The target is a histone acetyltransferase from Tatumella, or possibly one domain of it: MAVKYQKVDPQMDLFEVYKEHMQPFIQDLFGWDEQFQKQGFSRALRREDFRWVIIDDVKAGIIHRQAENENIKISLLVIFRQFQRRGYGYRLMTSLVDSTGAGKTLTWNCLKNNVPALALYDKIEATERTETDYFYCYTYQNPRLVRNQ

The starting antibody Fv, with heavy (HC) and light (LC) chains each numbered sequentially: VH: EVQLVESGAEVKKPGASVKVSCKASGYRFTVGFMHWVRQAPGQRLEWMGWIDSINGKTKYSQKFQDRVTITRDTSASTAYMELSSLRSEDTAIYYCARSGERVFGNQPPVSTGGFDYWGQGTLVTVSS VL: QSALTQPASVSGSPGQSITISCTGTSSDIGDDDYVSWFQQHPGKAPKLMLYDVSNRPSGVSSRFSGSKSGNTASLTISGLQAEDEADYYCSSGTSSNTVVFGGGTKLTVL

A model of the two together, with the target as the first chain:
Amino acid sequence: MAVKYQKVDPQMDLFEVYKEHMQPFIQDLFGWDEQFQKQGFSRALRREDFRWVIIDDVKAGIIHRQAENENIKISLLVIFRQFQRRGYGYRLMTSLVDSTGAGKTLTWNCLKNNVPALALYDKIEATERTETDYFYCYTYQNPRLVRNQ
Amino acid sequence: EVQLVESGAEVKKPGASVKVSCKASGYRFTVGFMHWVRQAPGQRLEWMGWIDSINGKTKYSQKFQDRVTITRDTSASTAYMELSSLRSEDTAIYYCARSGERVFGNQPPVSTGGFDYWGQGTLVTVSS
Amino acid sequence: QSALTQPASVSGSPGQSITISCTGTSSDIGDDDYVSWFQQHPGKAPKLMLYDVSNRPSGVSSRFSGSKSGNTASLTISGLQAEDEADYYCSSGTSSNTVVFGGGTKLTVL
């Protein structure tokens, strides 16, 4: 079945979804500052850009994407715990890569201590993986396939 | 118990250089930044620069950029500040102070807004 | 030179409240919430009292509070006590990832 997206419920506590997913990794490296995290969430992640990720007719997770000219940036990708390790993350990422148009890019970052997510992302045929002090940074670029004859 | 312990007081002549050390303990040295801040007698605090502990990149105040060099040794958990071409107006107490880093989501890190731990200060006296 | 302006001195009596201002530009205070406040007693290193405008580190009394309006940050000390007599400095991060301090304010308690 194709991956489908649906707008999230207006009443859904998206910050708690973010917190449950990210807090273990952020706490491990930096410590968790609740006020900073809430401020960052409200400033950086517009609610209208969140979608349910629907795979096999179930709401398997949440995604937040930001369009930036010729690039789509994945800001947050969560597969809920009960659906993890069932290939849903791989199907989602493959779908995002496959839907990236010619001459366009798809980017995403992952904390170096987020071992499960890194294992997923290293299976994806990204064009490039670079790194910063705390992140691996992935880029997929759809190559130009044809020139006019 | 986070501690920043600086090297002892120094007396220097004009034109010389001084190198002050700041040994950190009680936290993960490679996370965050080490800043250097000085205070001449009876005067205000002056920010001199920072070093990113993990990668060694630096940023300097315009006032000091031609004379200051900040380095670190991660294996020793120690930062250093070297000030060259000393003048009498460089007589001051030199502090190291740390700031941490915070991350929201998968965005680039930002430093914390405060210097939560300071060294005890190193008096550098420049006189002929 | 400092980019942040503080009054040179303020005074108050025990039990009163006082406010110390810190004024900068949009590029240091106005657009960002990176304002910190430090207390410095004679002969001592500065101590962080507030960060991110209004956040108190663990162990700092709730008598210390902070706010920001436009290009001006404020430190308010309520219920003044003798040990509050010290120099107070504000700082801010700039848009170029540097730090600026205010000129400092001497607080005298009666």

None of these binders has been made or tested; all structures and binding effects are predictions.

Variant 1 is HC R28F + HC F104A + LC Y51H. In the parent, initially the starting design, HC Phe104 in CDR-H3 sits among target Tyr18, Phe36, Gln37, Gly40, Phe41, Ala44 and Leu45. HC Arg28 in CDR-H1 grazes target Asp28 and Leu29, and framework LC Tyr51 grazes target Asp33. Predicted outcome: loss of affinity. The pose shifts, with HC Phe28 meeting target Gly31 and LC His51 hydrogen-bonding to target Gln39. HC Ala104 reaches only target Gly40, so an emptied hydrophobic pocket is the likely cost.

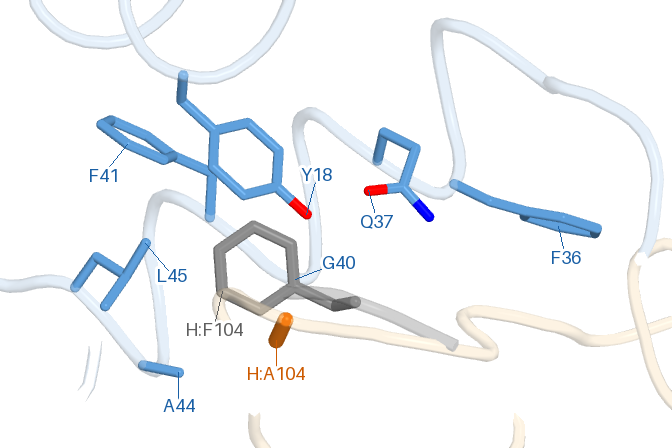
HC F104A, with the old side chain gray, the new one orange, and target residues including Tyr18, Phe36 and Phe41 blue. The close-ups each come from a single predicted structure, whose polar contacts are dashed; some don't hold up in repeat predictions, and the text doesn't count them.

Variant 2, HC F104Y + LC D33V, changes the same pocket residue and a CDR-L1 aspartate that forms a salt bridge with target Arg43. Set against the parent, its predicted binding is far inferior. No reliable pose emerges. Burying a hydroxyl and removing a charge pair could both contribute.

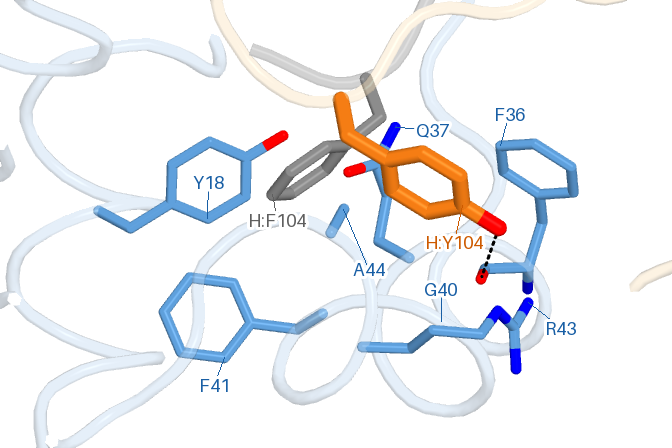
HC F104Y with target Tyr18, Phe36, Phe41 and Arg43.

Variant 3 is HC I54N + HC E101H + LC Y51H. HC Ile54 in CDR-H2 rests against target Asp133, while HC Glu101 in CDR-H3 contacts target Phe30 and Tyr134, hydrogen-bonding to the latter. LC Tyr51 skims target Asp33. Binding is predicted to be stronger, and this becomes the parent. HC Asn54 lies against target Tyr134, and HC His101 keeps the Phe30 contact and the hydrogen bond. HC Asp52 gains a hydrogen bond to target Tyr134 and HC Lys57 a salt bridge to target Asp133, though some contacts elsewhere disappear. Better polar pairing around this acidic loop may explain the gain.

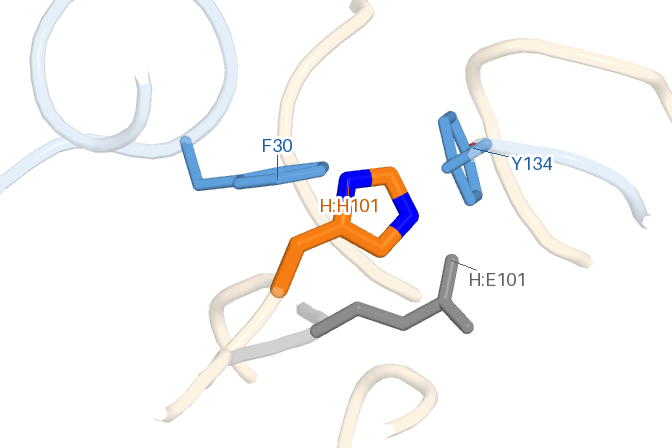
HC E101H with target Phe30 and Tyr134.

Variant 4 is HC D52W + HC N54R. Both parent residues touch target Tyr134, and HC Asp52 also sits near the like charge of target Asp133. Predicted outcome: a large loss of affinity. The binder cannot be placed with confidence; two bulky side chains may crowd CDR-H2 against the target loop.

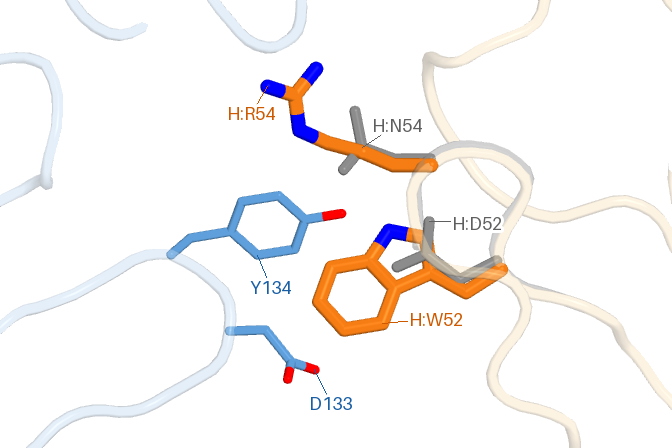
HC D52W + HC N54R laid onto the parent's pose, with target Asp133 and Tyr134.

Variant 5 is HC S53T + HC H101Y + HC S111D. Neither serine has a lasting target contact, whereas HC His101 engages target Phe30 and Tyr134. Compared with the parent, modelled binding is inferior. HC Tyr101 touches both rings, and the other new residues make no stable contact. Target Tyr134 loses its hydrogen bonds to HC positions 101 and 52, which may outweigh a new salt bridge between HC Arg28 and target Asp28.

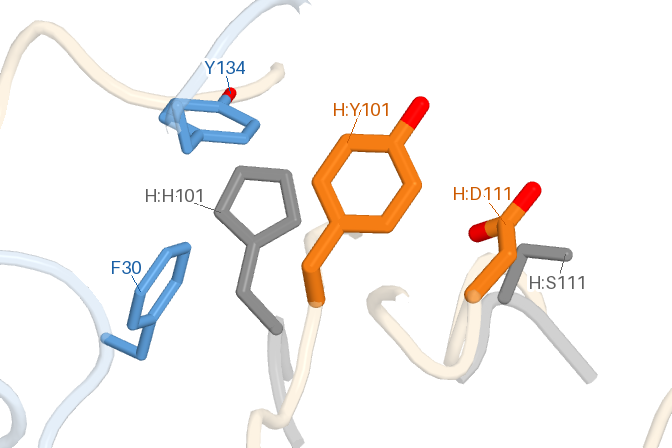
HC H101Y + HC S111D with target Phe30 and Tyr134.

Variant 6 is HC R28Y + HC V103R + HC G105R. HC Arg28 hydrogen-bonds to the backbone of target Asp28. HC Val103 leans on target Phe30 and makes a backbone hydrogen bond to target Gln37, as HC Gly105 does to target Tyr18. Binding is expected to be much weaker. The pose is uncertain, but arginines on either side of HC Phe104 plausibly bring too much bulk and charge to a largely nonpolar site.

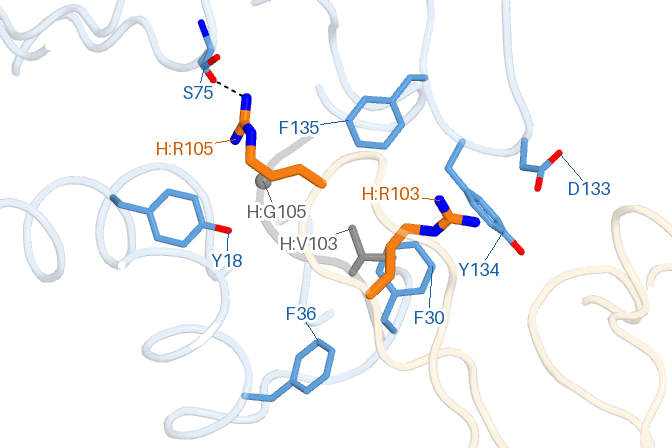
HC V103R + HC G105R with target Tyr18, Phe30, Phe36 and Phe135.

Variant 7 is HC F104Y + HC N106F. HC Phe104 fills its pocket, and HC Asn106 lies against target Asn109 and Phe135, hydrogen-bonding to the Asn109 backbone. Predicted outcome: a steep drop in affinity. As with the earlier tyrosine at this position, there is no dependable pose. The pocket may reject the hydroxyl, and a phenyl ring cannot reproduce the asparagine's hydrogen bond.

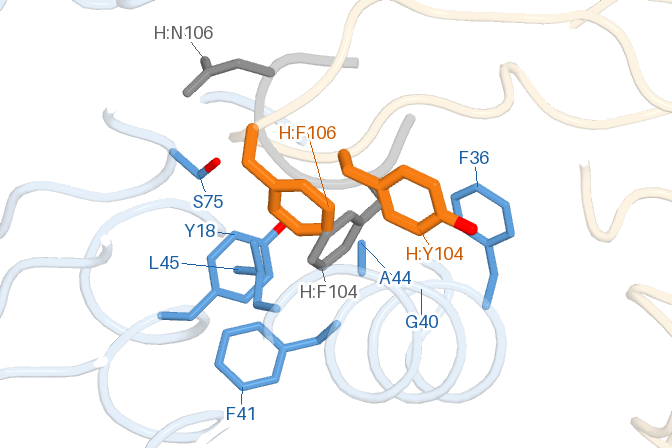
HC F104Y + HC N106F with target Tyr18, Phe36, Phe41 and Ser75.

Variant 8, HC F104I + HC N106G + LC N55K, alters the same CDR-H3 pair and a CDR-L2 asparagine that touches target Gln35 and hydrogen-bonds to target Gln39. Its computed binding is far inferior to the parent's. The new contacts are unresolved. Isoleucine is hydrophobic but may fit poorly where a flat ring sat, and glycine could loosen the loop.

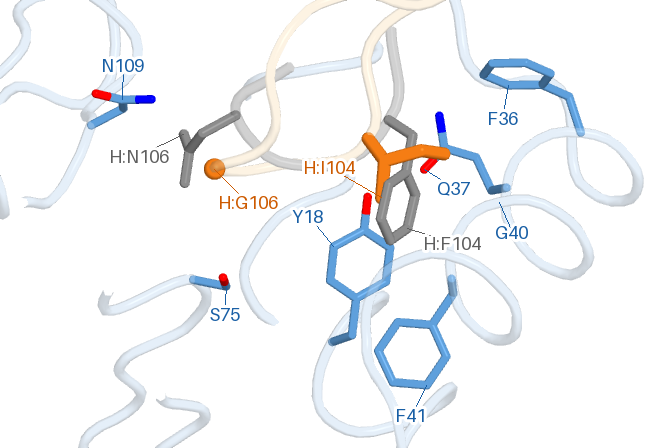
HC F104I + HC N106G with target Tyr18, Phe36, Phe41 and Asn109.

Variant 9 is HC G105T + LC D33E + LC D52N. HC Gly105 bonds to target Tyr18, LC Asp33 pairs with target Arg43, and LC Asp52 in CDR-L2 brushes target Phe36 and Gln39. Predicted binding is weaker. In a shifted pose, HC Thr105 only grazes target Phe135, neither new LC residue holds a contact, and HC Lys57 loses its salt bridge. A side chain at HC 105 may displace the loop.

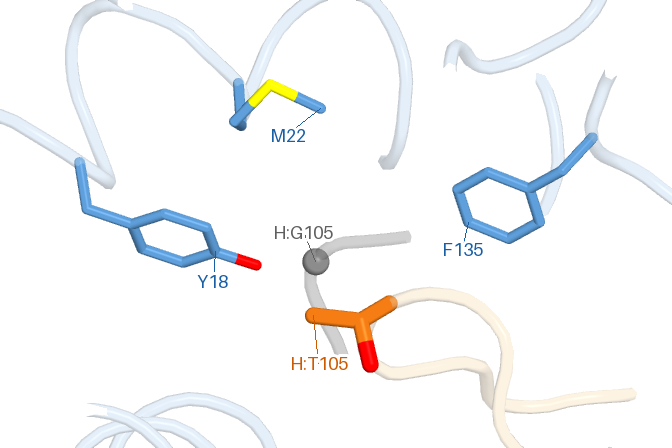
HC G105T with target Tyr18, Met22 and Phe135.

Variant 10 is HC R28V + HC G105E + LC D52E. The original HC residues hydrogen-bond to target Asp28 and Tyr18 respectively, and LC Asp52 makes only glancing contact. Predicted outcome: a large loss of affinity. With no trustworthy pose, the cause is uncertain, though a lack of room at HC 105 would again fit.

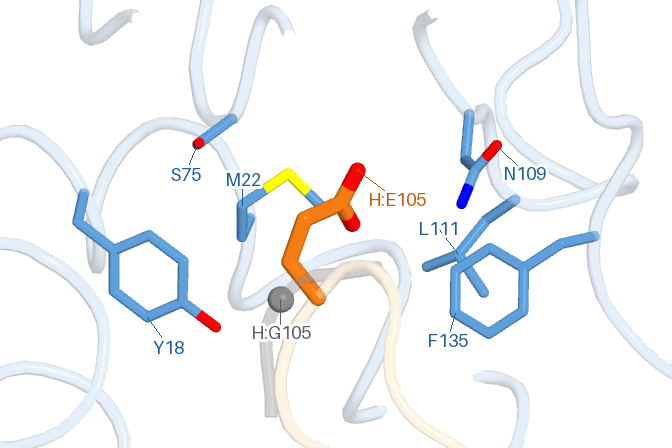
HC G105E with target Tyr18, Met22, Asn109 and Phe135.

Variant 11 is HC Q107M + LC H51Q + LC N55R. HC Gln107 lightly touches target Ala44 and Phe135, LC His51 skims target Asp33, and LC Asn55 engages target Gln35 and Gln39. Against the parent, its predicted binding is inferior. HC Met107 and LC Gln51 make no lasting contact, while LC Arg55 and HC Arg102 form salt bridges with target Asp33. These apparently do not offset losses that include the hydrogen bond from HC His101 to target Tyr134.

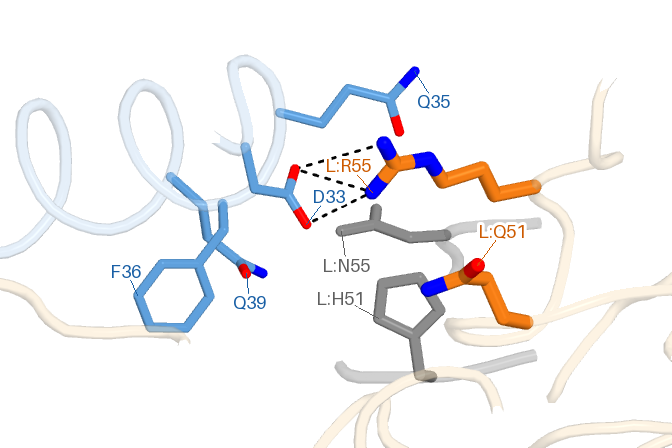
LC H51Q + LC N55R with target Asp33, Gln35, Phe36 and Gln39.

Variant 12, HC D52E + HC G105R, replaces residues that hydrogen-bond to target Tyr134 and Tyr18 respectively. Binding is computed to be much weaker. HC Glu52 keeps its bond, but HC Arg105 loses the one to Tyr18 and lies against target Leu45, near the positive charge of target Lys73. The salt bridge from LC Asp33 to target Arg43 also breaks. Crowding at HC 105, compounded here by repulsion, is a likely cause.

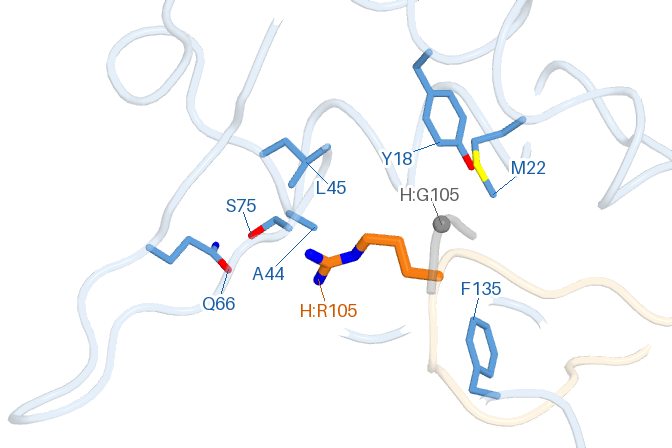
HC G105R with target Tyr18, Met22, Leu45 and Phe135.

Variant 13 is HC N54K + HC K57D + HC S99A. HC Asn54 touches target Tyr134, HC Lys57 pairs with target Asp133, and HC Ser99 has no regular target partner. Predicted outcome: gain of affinity, making this the parent. HC Lys54 lies along target Asp133 and Tyr134, and HC His101 adds packing against Tyr134, although HC Asp52 loses its hydrogen bond. HC Asp57 and Ala99 make no stable contact. Lysine may be better placed at 54, offering both packing and positive charge beside the acidic loop.

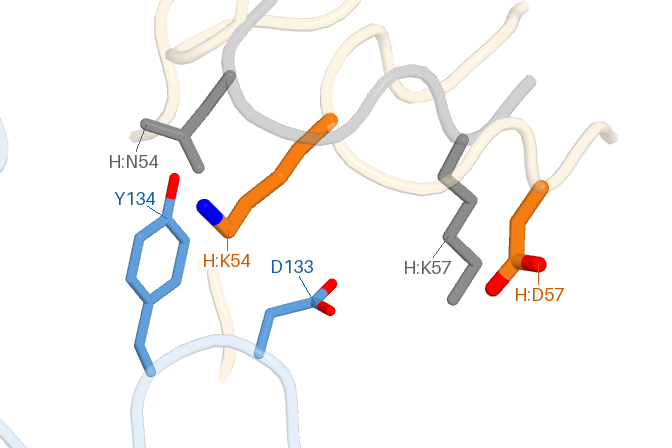
HC N54K + HC K57D with target Asp133 and Tyr134.

Variant 14 is HC G100R + LC H51Y, which restores the starting framework tyrosine. HC Gly100 has no persistent contact, and LC His51 only skims target Asp33. Its predicted binding is superior to the parent's, and both mutations are kept. HC Arg100 just reaches target Phe30, while LC Tyr51 now rests on target Asp33 and hydrogen-bonds to it. Tyrosine's longer reach may help, although it made little contact in the starting design and neither mutation is tried alone.

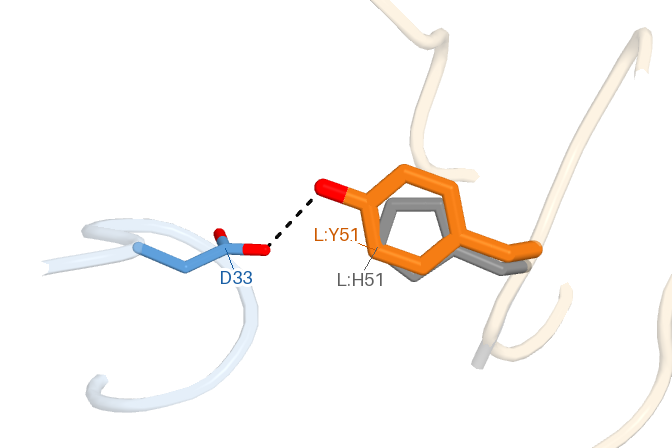
LC H51Y with target Asp33.

Variant 14 is the best design overall and is predicted to bind far better than the start. It carries HC I54K + HC K57D + HC S99A + HC G100R + HC E101H with the original LC: VH: EVQLVESGAEVKKPGASVKVSCKASGYRFTVGFMHWVRQAPGQRLEWMGWIDSKNGDTKYSQKFQDRVTITRDTSASTAYMELSSLRSEDTAIYYCARARHRVFGNQPPVSTGGFDYWGQGTLVTVSS VL: QSALTQPASVSGSPGQSITISCTGTSSDIGDDDYVSWFQQHPGKAPKLMLYDVSNRPSGVSSRFSGSKSGNTASLTISGLQAEDEADYYCSSGTSSNTVVFGGGTKLTVL

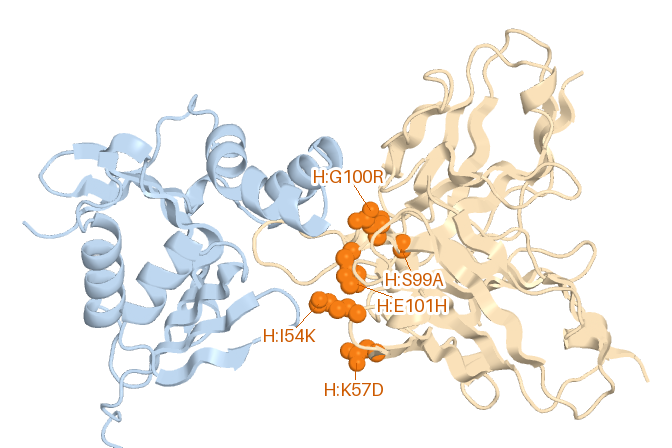
The final complex, with the target pale blue, the binder pale orange and side chains that differ from the start as orange spheres.

The predictions favor a CDR-H3 tip with nonpolar HC Val103 against target Phe30, HC Phe104 in the pocket lined by target Tyr18, Phe41 and Leu45, HC Gly105 bonding to Tyr18 through its backbone, and polar HC Asn106 at target Asn109. Every variant that replaces HC Phe104 or Gly105 is predicted to bind worse, although each also carries other mutations.

Around this core, they favor a hydrogen-bonding histidine at HC 101 beside target Phe30 and Tyr134, and lysine at HC 54 beside target Asp133. The preferred LC keeps Asp33 for target Arg43, Tyr51 for target Asp33, and Asn55 for target Gln35 and Gln39. The predictions argue against adding bulk or charge at the CDR-H3 tip, enlarging HC 52 and 54 together, and trading the hydrogen bond between HC 101 and target Tyr134 for salt bridges elsewhere.